# Mutating a minibinder against an SRPBCC family protein

The target was an SRPBCC family protein from Chloroflexota.

Target sequence: MKTATFTYDIHATCPREKAQKMLSEFSQHSQIHPLIMKVETAPPPPDVLRRYWITDRLKWGIFTFNIRYRADILRVSDEEILTEACQSPRTTVRNHTTLSESGGETHIHVEMTLTAPDLLFDYAFSQAQTAHLEMARRIKTTLENPKI

Starting binder sequence: MSKKEKLEAKFEKNLRELRKILKDYGGADSKDLEEFSRKARKAFKEYEKTGKPVTFIFKLGDKTFIFTISN

Modelled complex:
Amino acid sequence: MKTATFTYDIHATCPREKAQKMLSEFSQHSQIHPLIMKVETAPPPPDVLRRYWITDRLKWGIFTFNIRYRADILRVSDEEILTEACQSPRTTVRNHTTLSESGGETHIHVEMTLTAPDLLFDYAFSQAQTAHLEMARRIKTTLENPKI
Amino acid sequence: MSKKEKLEAKFEKNLRELRKILKDYGGADSKDLEEFSRKARKAFKEYEKTGKPVTFIFKLGDKTFIFTISN
């Protein structure tokens, strides 16, 4: 098992509340996440605020395939969002997001911690980085759109 | 190496990598791995003939995977 963290930042001209609302609900994340094909809601257990089943389409060389995994929203406040995704085999992604606002701009700071089996770690970490960098661009564009 | 030989080498490399993942982490036994390989090789041969993406289904325990072969 290997564990690593990467971080990224988004600066968006929007109220903090708009960013918090978008990032704390996954129902529409197929619009901003490049790999997500489908998001289904599920009943959460008592220590989970919201639970989802997510289907991604992944590419491994000339093979493309679907995976389905559980994603949980664990904590939400005005300044903080904590989420955890769990995928077989024994792969977890924990996102700790903090939000701050100054001068009409919201700063979104994300710490993503990935744990995966050794054989899968380099692939999983690379896929997560690439997907999240693109997602960051789409989040900024979406938040800065006055129609929402 | 020719373009065909490069594609075949890429397929064989990817097949070995996915077989190892299915064995080590997916719980696939030797019968599962033989079935996966058989379906993948059949799909790849069809892809080589037609140039069009080829889809196959692989079941492992209670999970169903939908794979597509394309470059």

All structures and binding outcomes described here were computed by a model rather than measured.

## Round 1: F11K/E17A/Y25F

With F11K/E17A/Y25F, predicted binding was far weaker than for the starting design, the first baseline. The variant could not be placed reliably on the target.

Originally, in binder helix 1, F11 lay against target I62 and F63, E17 hydrogen-bonded to target W60, and Y25 covered target P89, P117, L119 and L120. Putting a charge beside nonpolar side chains was a plausible cost, but it could not be separated from removing the glutamate or the tyrosine hydroxyl.

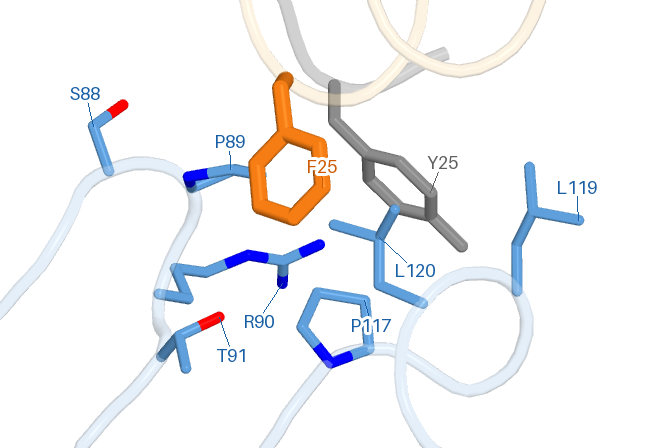
Y25F laid onto the earlier pose, with the old side chain gray, the new one orange, and target residues including P89, P117, L119 and L120 blue. The close-ups each come from a single predicted structure, whose polar contacts are dashed; the discussion ignores those that don't recur across predictions.

## Round 2: N14K/L18I

The calculation disfavored N14K/L18I. Both helix 1 positions stayed against target W60 and F63, but K14 lacked the hydrogen bond that N14 had made to the backbone of target I62. A short amide may suit that backbone better than a long, flexible lysine. Isoleucine, which branches near the main chain, may also have fitted the helix less well than leucine.

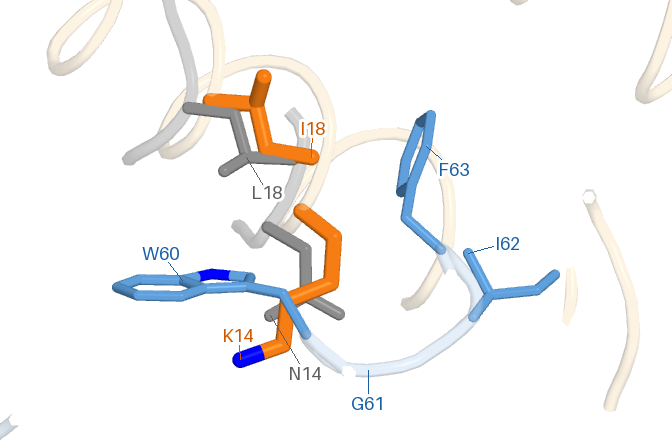
N14K/L18I beside target W60, G61, I62 and F63.

## Round 3: L18E/Y25E

Predicted affinity was much lower for L18E/Y25E, and no trustworthy complex emerged. Binder L18 had rested on target W60 and F63, and binder Y25 on the target's patch of prolines and leucines. Burying a carboxylate costs favorable interactions with water, and these largely nonpolar surfaces probably offered little in return.

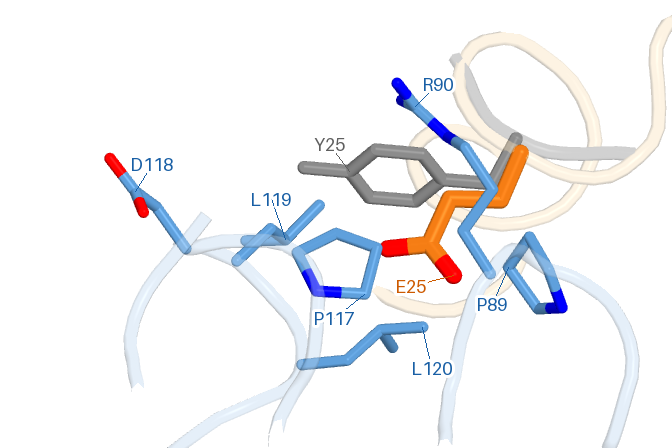
Y25E laid onto the earlier pose, near target P89, R90, P117, L119 and L120.

## Round 4: D29N/I66N/N71S

D29N/I66N/N71S scored about level with the baseline and was not kept. Binder loop position 29 had no lasting target contact in either form. In binder strand 2, the new N66 made a backbone hydrogen bond to target R57, while the terminal residue went from grazing target I62 to grazing target K59. Binder F67 lost contact with target F63. These peripheral positions appeared to tolerate small polar side chains.

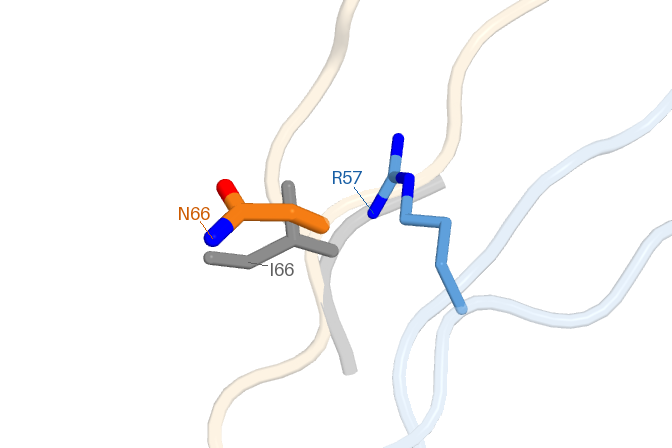
I66N beside target R57.

## Round 5: E17K/L18V/A40F

Computed binding went down sharply with E17K/L18V/A40F, leaving the binder's placement uncertain. Lysine could not accept a hydrogen bond from target W60 as glutamate could, and valine offered less reach toward target W60 and F63. A40, in binder helix 2, already met target F63, so a phenyl ring there may have crowded it. Any of these could have contributed.

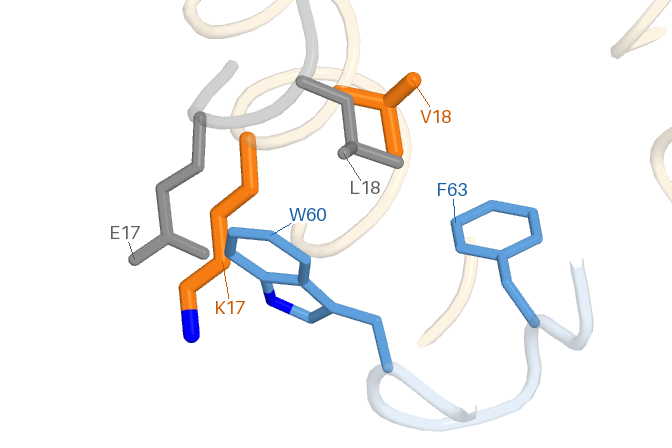
E17K/L18V beside target W60 and F63.

## Round 6: L18V/F65L

L18V/F65L scored below the baseline. Binder V18 still reached target W60 and F63, while binder position 65 gave up a faint contact with target N66. Binder S70 gained a backbone hydrogen bond to target K59, but binder N14 no longer rested on target W60, and binder F56 and F67 parted from target F63. The smaller side chains may have loosened the fit around these target rings.

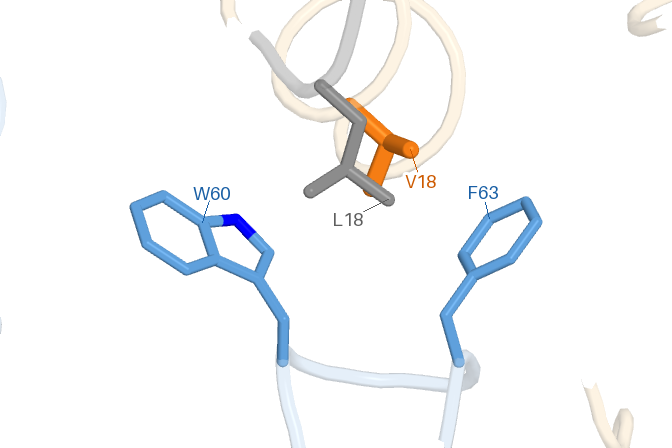
L18V with target W60 and F63.

## Round 7: F36A/F44I/I66F

F36A/F44I/I66F was strongly disfavored by the calculation, which found no dependable binding arrangement. In binder helix 2, F44 had leaned on target I62 and F36 had only brushed target F63. Binder I66 had sat at the edge of the interface. Removing the helix's aromatic rings may have disturbed the binder's own core as well as its binding surface, although an effect of I66F could not be excluded.

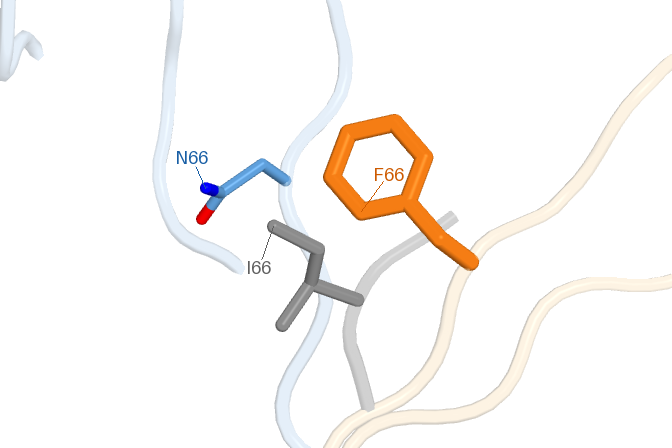
Binder mutation I66F beside target N66.

## Round 8: F11T/F44M

Predicted binding was weaker after F11T/F44M. Binder T11 kept target I62 but no longer reached target F63, and binder M44 only skimmed both. Binder K10 also came away from target G61 and I62, and binder N14 from target W60. The pattern suggested that broad, rigid phenylalanines supported this target loop better than a small threonine and a flexible methionine.

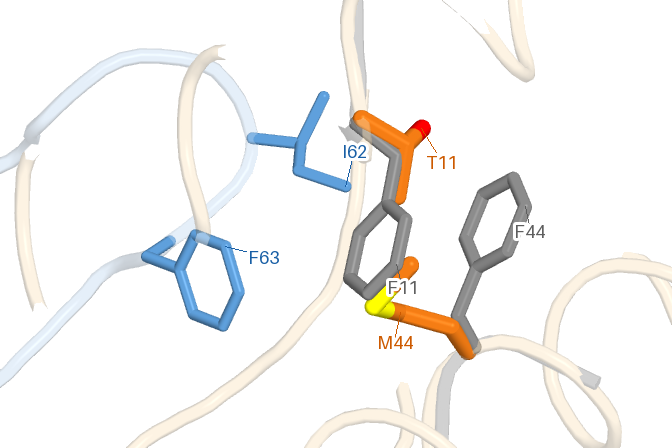
F11T/F44M beside target I62 and F63.

## Round 9: K10A/I21F/I69G

K10A/I21F/I69G scored far below the baseline, with a complex too uncertain to interpret. Binder K10 had lain along target G61 and I62, binder I21 between target W60, L119 and L120, and binder I69 against target F63. Alanine and glycine removed contact surface, and glycine also tends to destabilize strands. Phenylalanine may have been too bulky at 21, but no mutation was tested alone.

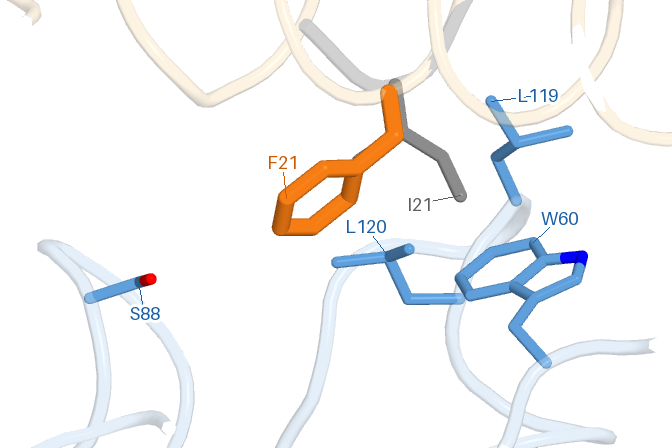
I21F among target W60, S88, L119 and L120.

## Round 10: K20M/I66D

K20M/I66D left predicted affinity essentially unchanged, so the starting design remained the baseline. Binder M20 touched target L119 as lysine had, consistent with either long side chain supplying nonpolar surface. Binder D66 made a backbone hydrogen bond to target R57, and binder F67 lost target F63, echoing round 4. Position 66 did not seem to need a hydrophobic residue.

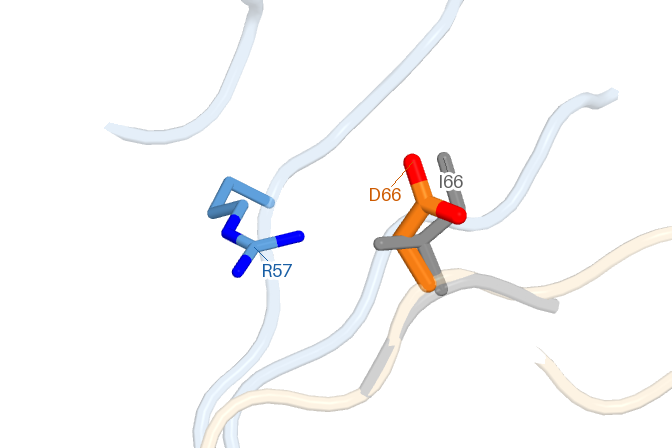
I66D beside target R57.

## Round 11: E17Q/D24K/F67Y

With E17Q/D24K/F67Y, predicted binding was far stronger, and this variant became the baseline. Binder Q17 preserved both the hydrogen bond and the packing with target W60. Binder K24 settled against target L119, which D24 had hardly reached, while binder K20 withdrew from it. Binder Y67 kept target F65 but lost target F63. Elsewhere, binder S70 gained a backbone hydrogen bond to target K59, and binder T68 lost its hydrogen bond to target R57.

Lysine's long hydrocarbon stem plausibly suited a leucine neighbor better than aspartate's short, charged side chain did. Still, the gain could be assigned only to the three mutations together.

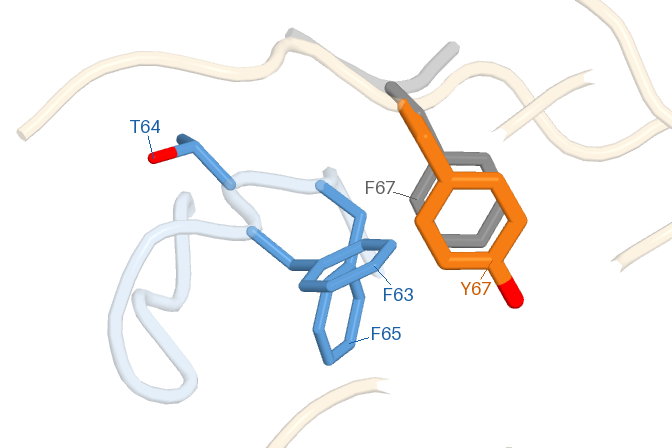
F67Y beside target F63, T64 and F65.

## Round 12: K63R/I69V

Against the new baseline, computed binding went down with K63R/I69V. Neither lysine nor arginine at binder position 63 held a persistent target contact here, and binder V69 met target F63 just as isoleucine had. The contacts did not explain the decline, though valine's missing carbon may have made the fit less snug.

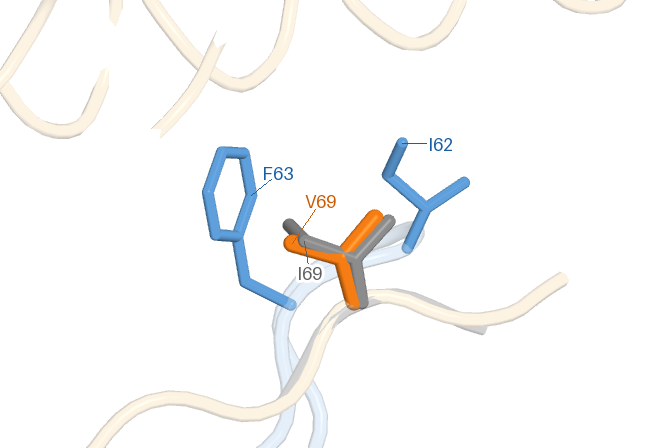
I69V beside target I62 and F63.

## Round 13: Q17M/F36I/I69F

The calculation heavily disfavored Q17M/F36I/I69F. Binder M17 touched target W60 and L119 but lost the hydrogen bond to W60. Binder I36 made no stable target contact, and binder F69 spread across target I62 and F63. Despite gains elsewhere, binder N14, L15 and K24 lost their packing with target W60, F63 and L119, respectively. The lost hydrogen bond or a shift of helix 1 may have outweighed the added contacts.

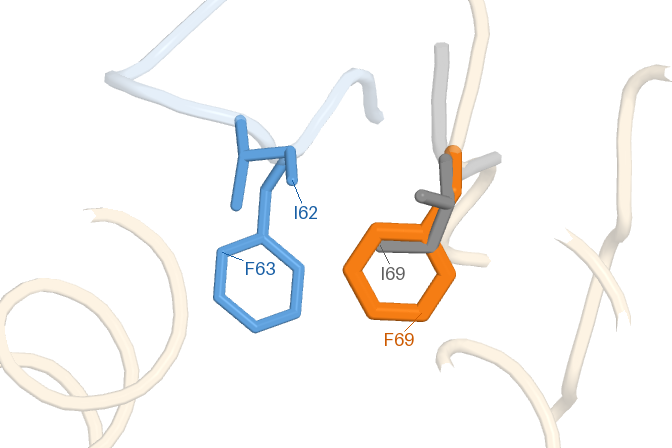
I69F with target I62 and F63.

## Round 14: Y25V/T68L/N71Q

Y25V/T68L/N71Q gave lower predicted affinity. In the baseline, binder Y25 spanned target P89, P117, L119 and L120 and hydrogen-bonded to the L119 backbone, whereas valine reached only the prolines. Binder L68 kept the backbone pairing with target T64 and added packing against it, while binder position 71 traded target I62 for a glancing contact with target K59. Losing tyrosine's reach was a likely, though unisolated, cause.

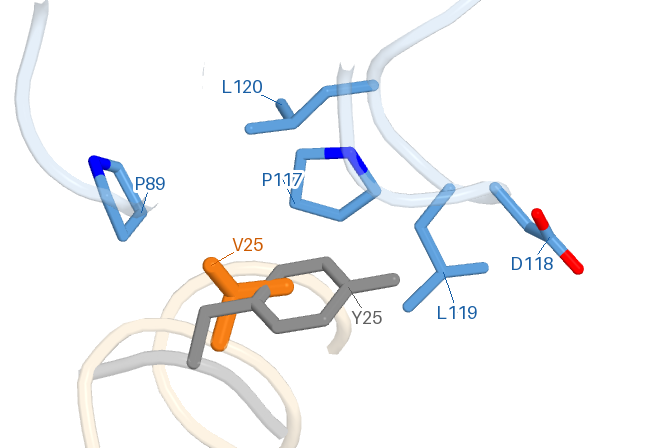
Y25V near target P89, P117, D118, L119 and L120.

## Round 15: K10Q/L15V/F44S

Predicted binding became much weaker with K10Q/L15V/F44S. Binder Q10 retained target I62 but not G61, and binder V15 still met target F63. Binder S44 lost the contact that phenylalanine had made with target I62, and the backbone hydrogen bond between binder S70 and target K59 disappeared. A small polar serine probably left the target's isoleucine poorly covered, in line with the declines in rounds 7 and 8, which also replaced F44.

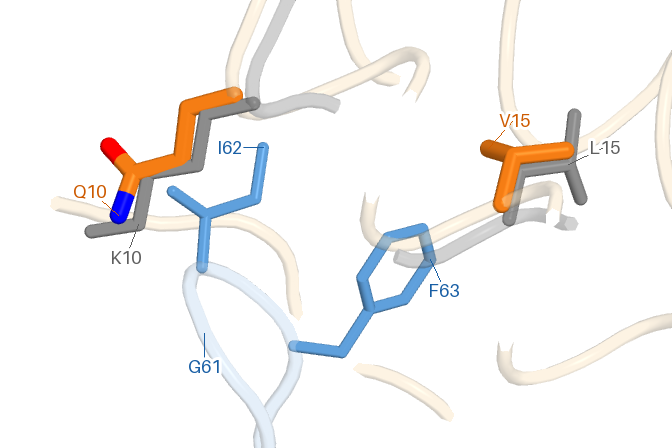
K10Q/L15V beside target G61, I62 and F63.

## Round 16: F11M/Y25D/F36L

F11M/Y25D/F36L scored far below the baseline. Binder M11 held target I62 but lost F63, binder L36 had no lasting target contact, and binder L18 separated from target W60. Binder D25 stayed by the target prolines and formed a salt bridge with target R90, but gave up target L119 and L120. The new charge pair and the contacts gained elsewhere apparently could not make up for the missing aromatic rings.

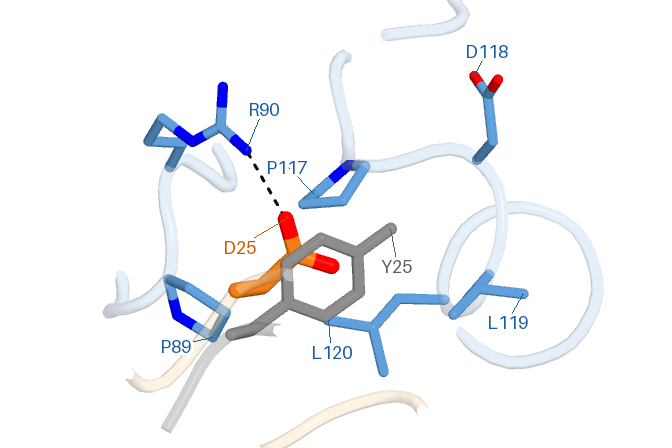
Y25D near target P89, R90, P117, L119 and L120.

## Round 17: Q17E/F36E/A40G

Computed binding went down for Q17E/F36E/A40G. The restored binder E17 made the same kinds of contact with target W60 as glutamine had. Binder E36 and G40 both lost touch with target F63, although binder strand 2 gained contacts. A charge replacing a probable core residue, or a flexible glycine within helix 2, may have weakened the support for target F63. The effect of reverting position 17 remained unresolved.

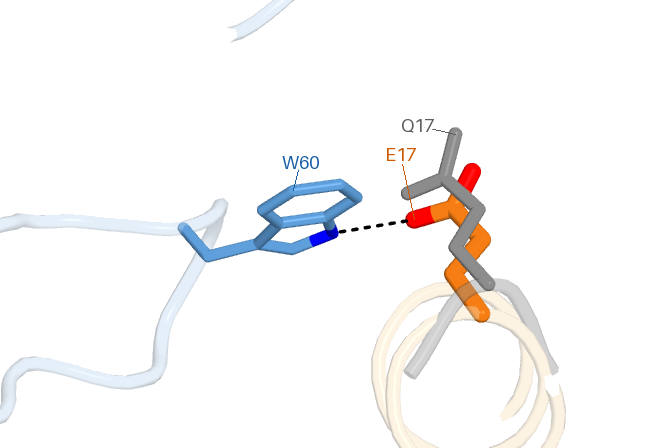
Q17E beside target W60.

## Round 18: G26F/I66D

G26F/I66D was favored by the calculation and became the baseline. Binder G26 had made no sustained target contact, whereas F26 reached from helix 1 to target P89. Binder D66 only grazed target T64, F65 and N66, like the isoleucine before it, and binder Y67 regained target F63.

Aromatic rings often stack well against proline, and I66D had been part of a neutral pair in round 10. That made G26F the likelier source of the gain, although it was never tested alone.

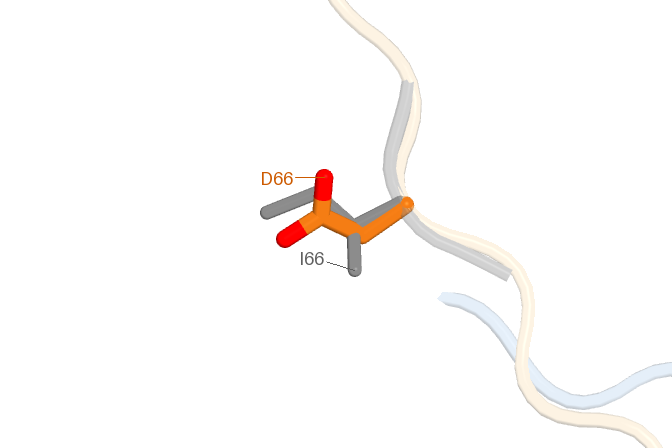
I66D, with no target residue close enough to be drawn.

## The final design

The best design came from round 18 and carried E17Q/D24K/G26F/I66D/F67Y. Its predicted binding was far stronger than that of the starting design, and its interface was modelled with confidence.

Final binder sequence: MSKKEKLEAKFEKNLRQLRKILKKYFGADSKDLEEFSRKARKAFKEYEKTGKPVTFIFKLGDKTFDYTISN

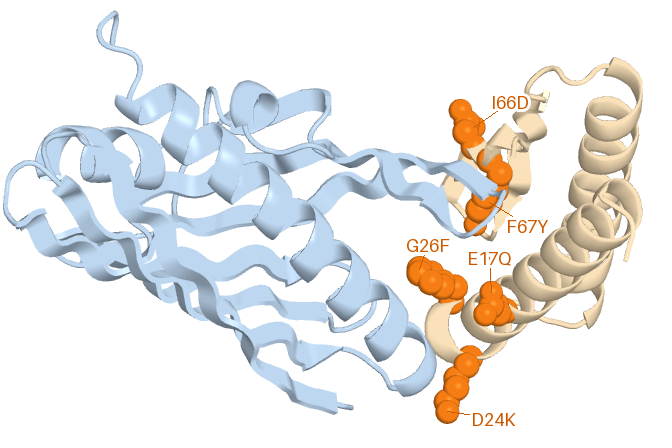
The whole final complex, with the target pale blue, the binder pale orange, and side chains that differ from the start as orange spheres.

## What this target wants from a binder

The predictions favored a close-fitting hydrophobic cradle for target W60, I62 and F63, built from binder F11, L15, L18, I21, F44, F56 and I69, with a small alanine at 40. Binder K10 flanked target G61 and I62, and the aromatic binder Y67 covered target F63 and F65. Hydrogen bonds accompanied this packing: binder N14 to the target I62 backbone, an acceptor such as binder Q17 to target W60, and the backbones of binder T68 and S70 to those of target T64 and I62.

At the target patch formed by P89, P117, L119 and L120, the favored binder offered a long side chain at 24, a tyrosine at 25 and an aromatic ring at 26. In the final complex, that tyrosine combined broad packing with hydrogen bonds to the backbone of target D118 and L119. Peripheral binder positions 29 and 66 tolerated small polar residues.

The predictions argued against charges at binder positions 11, 18 and 25, smaller or reshaped side chains in the cradle, replacement of the neighboring F36, and extra bulk at 21, 40 or 69. Because every round combined mutations, these preferences for individual positions remained inferences.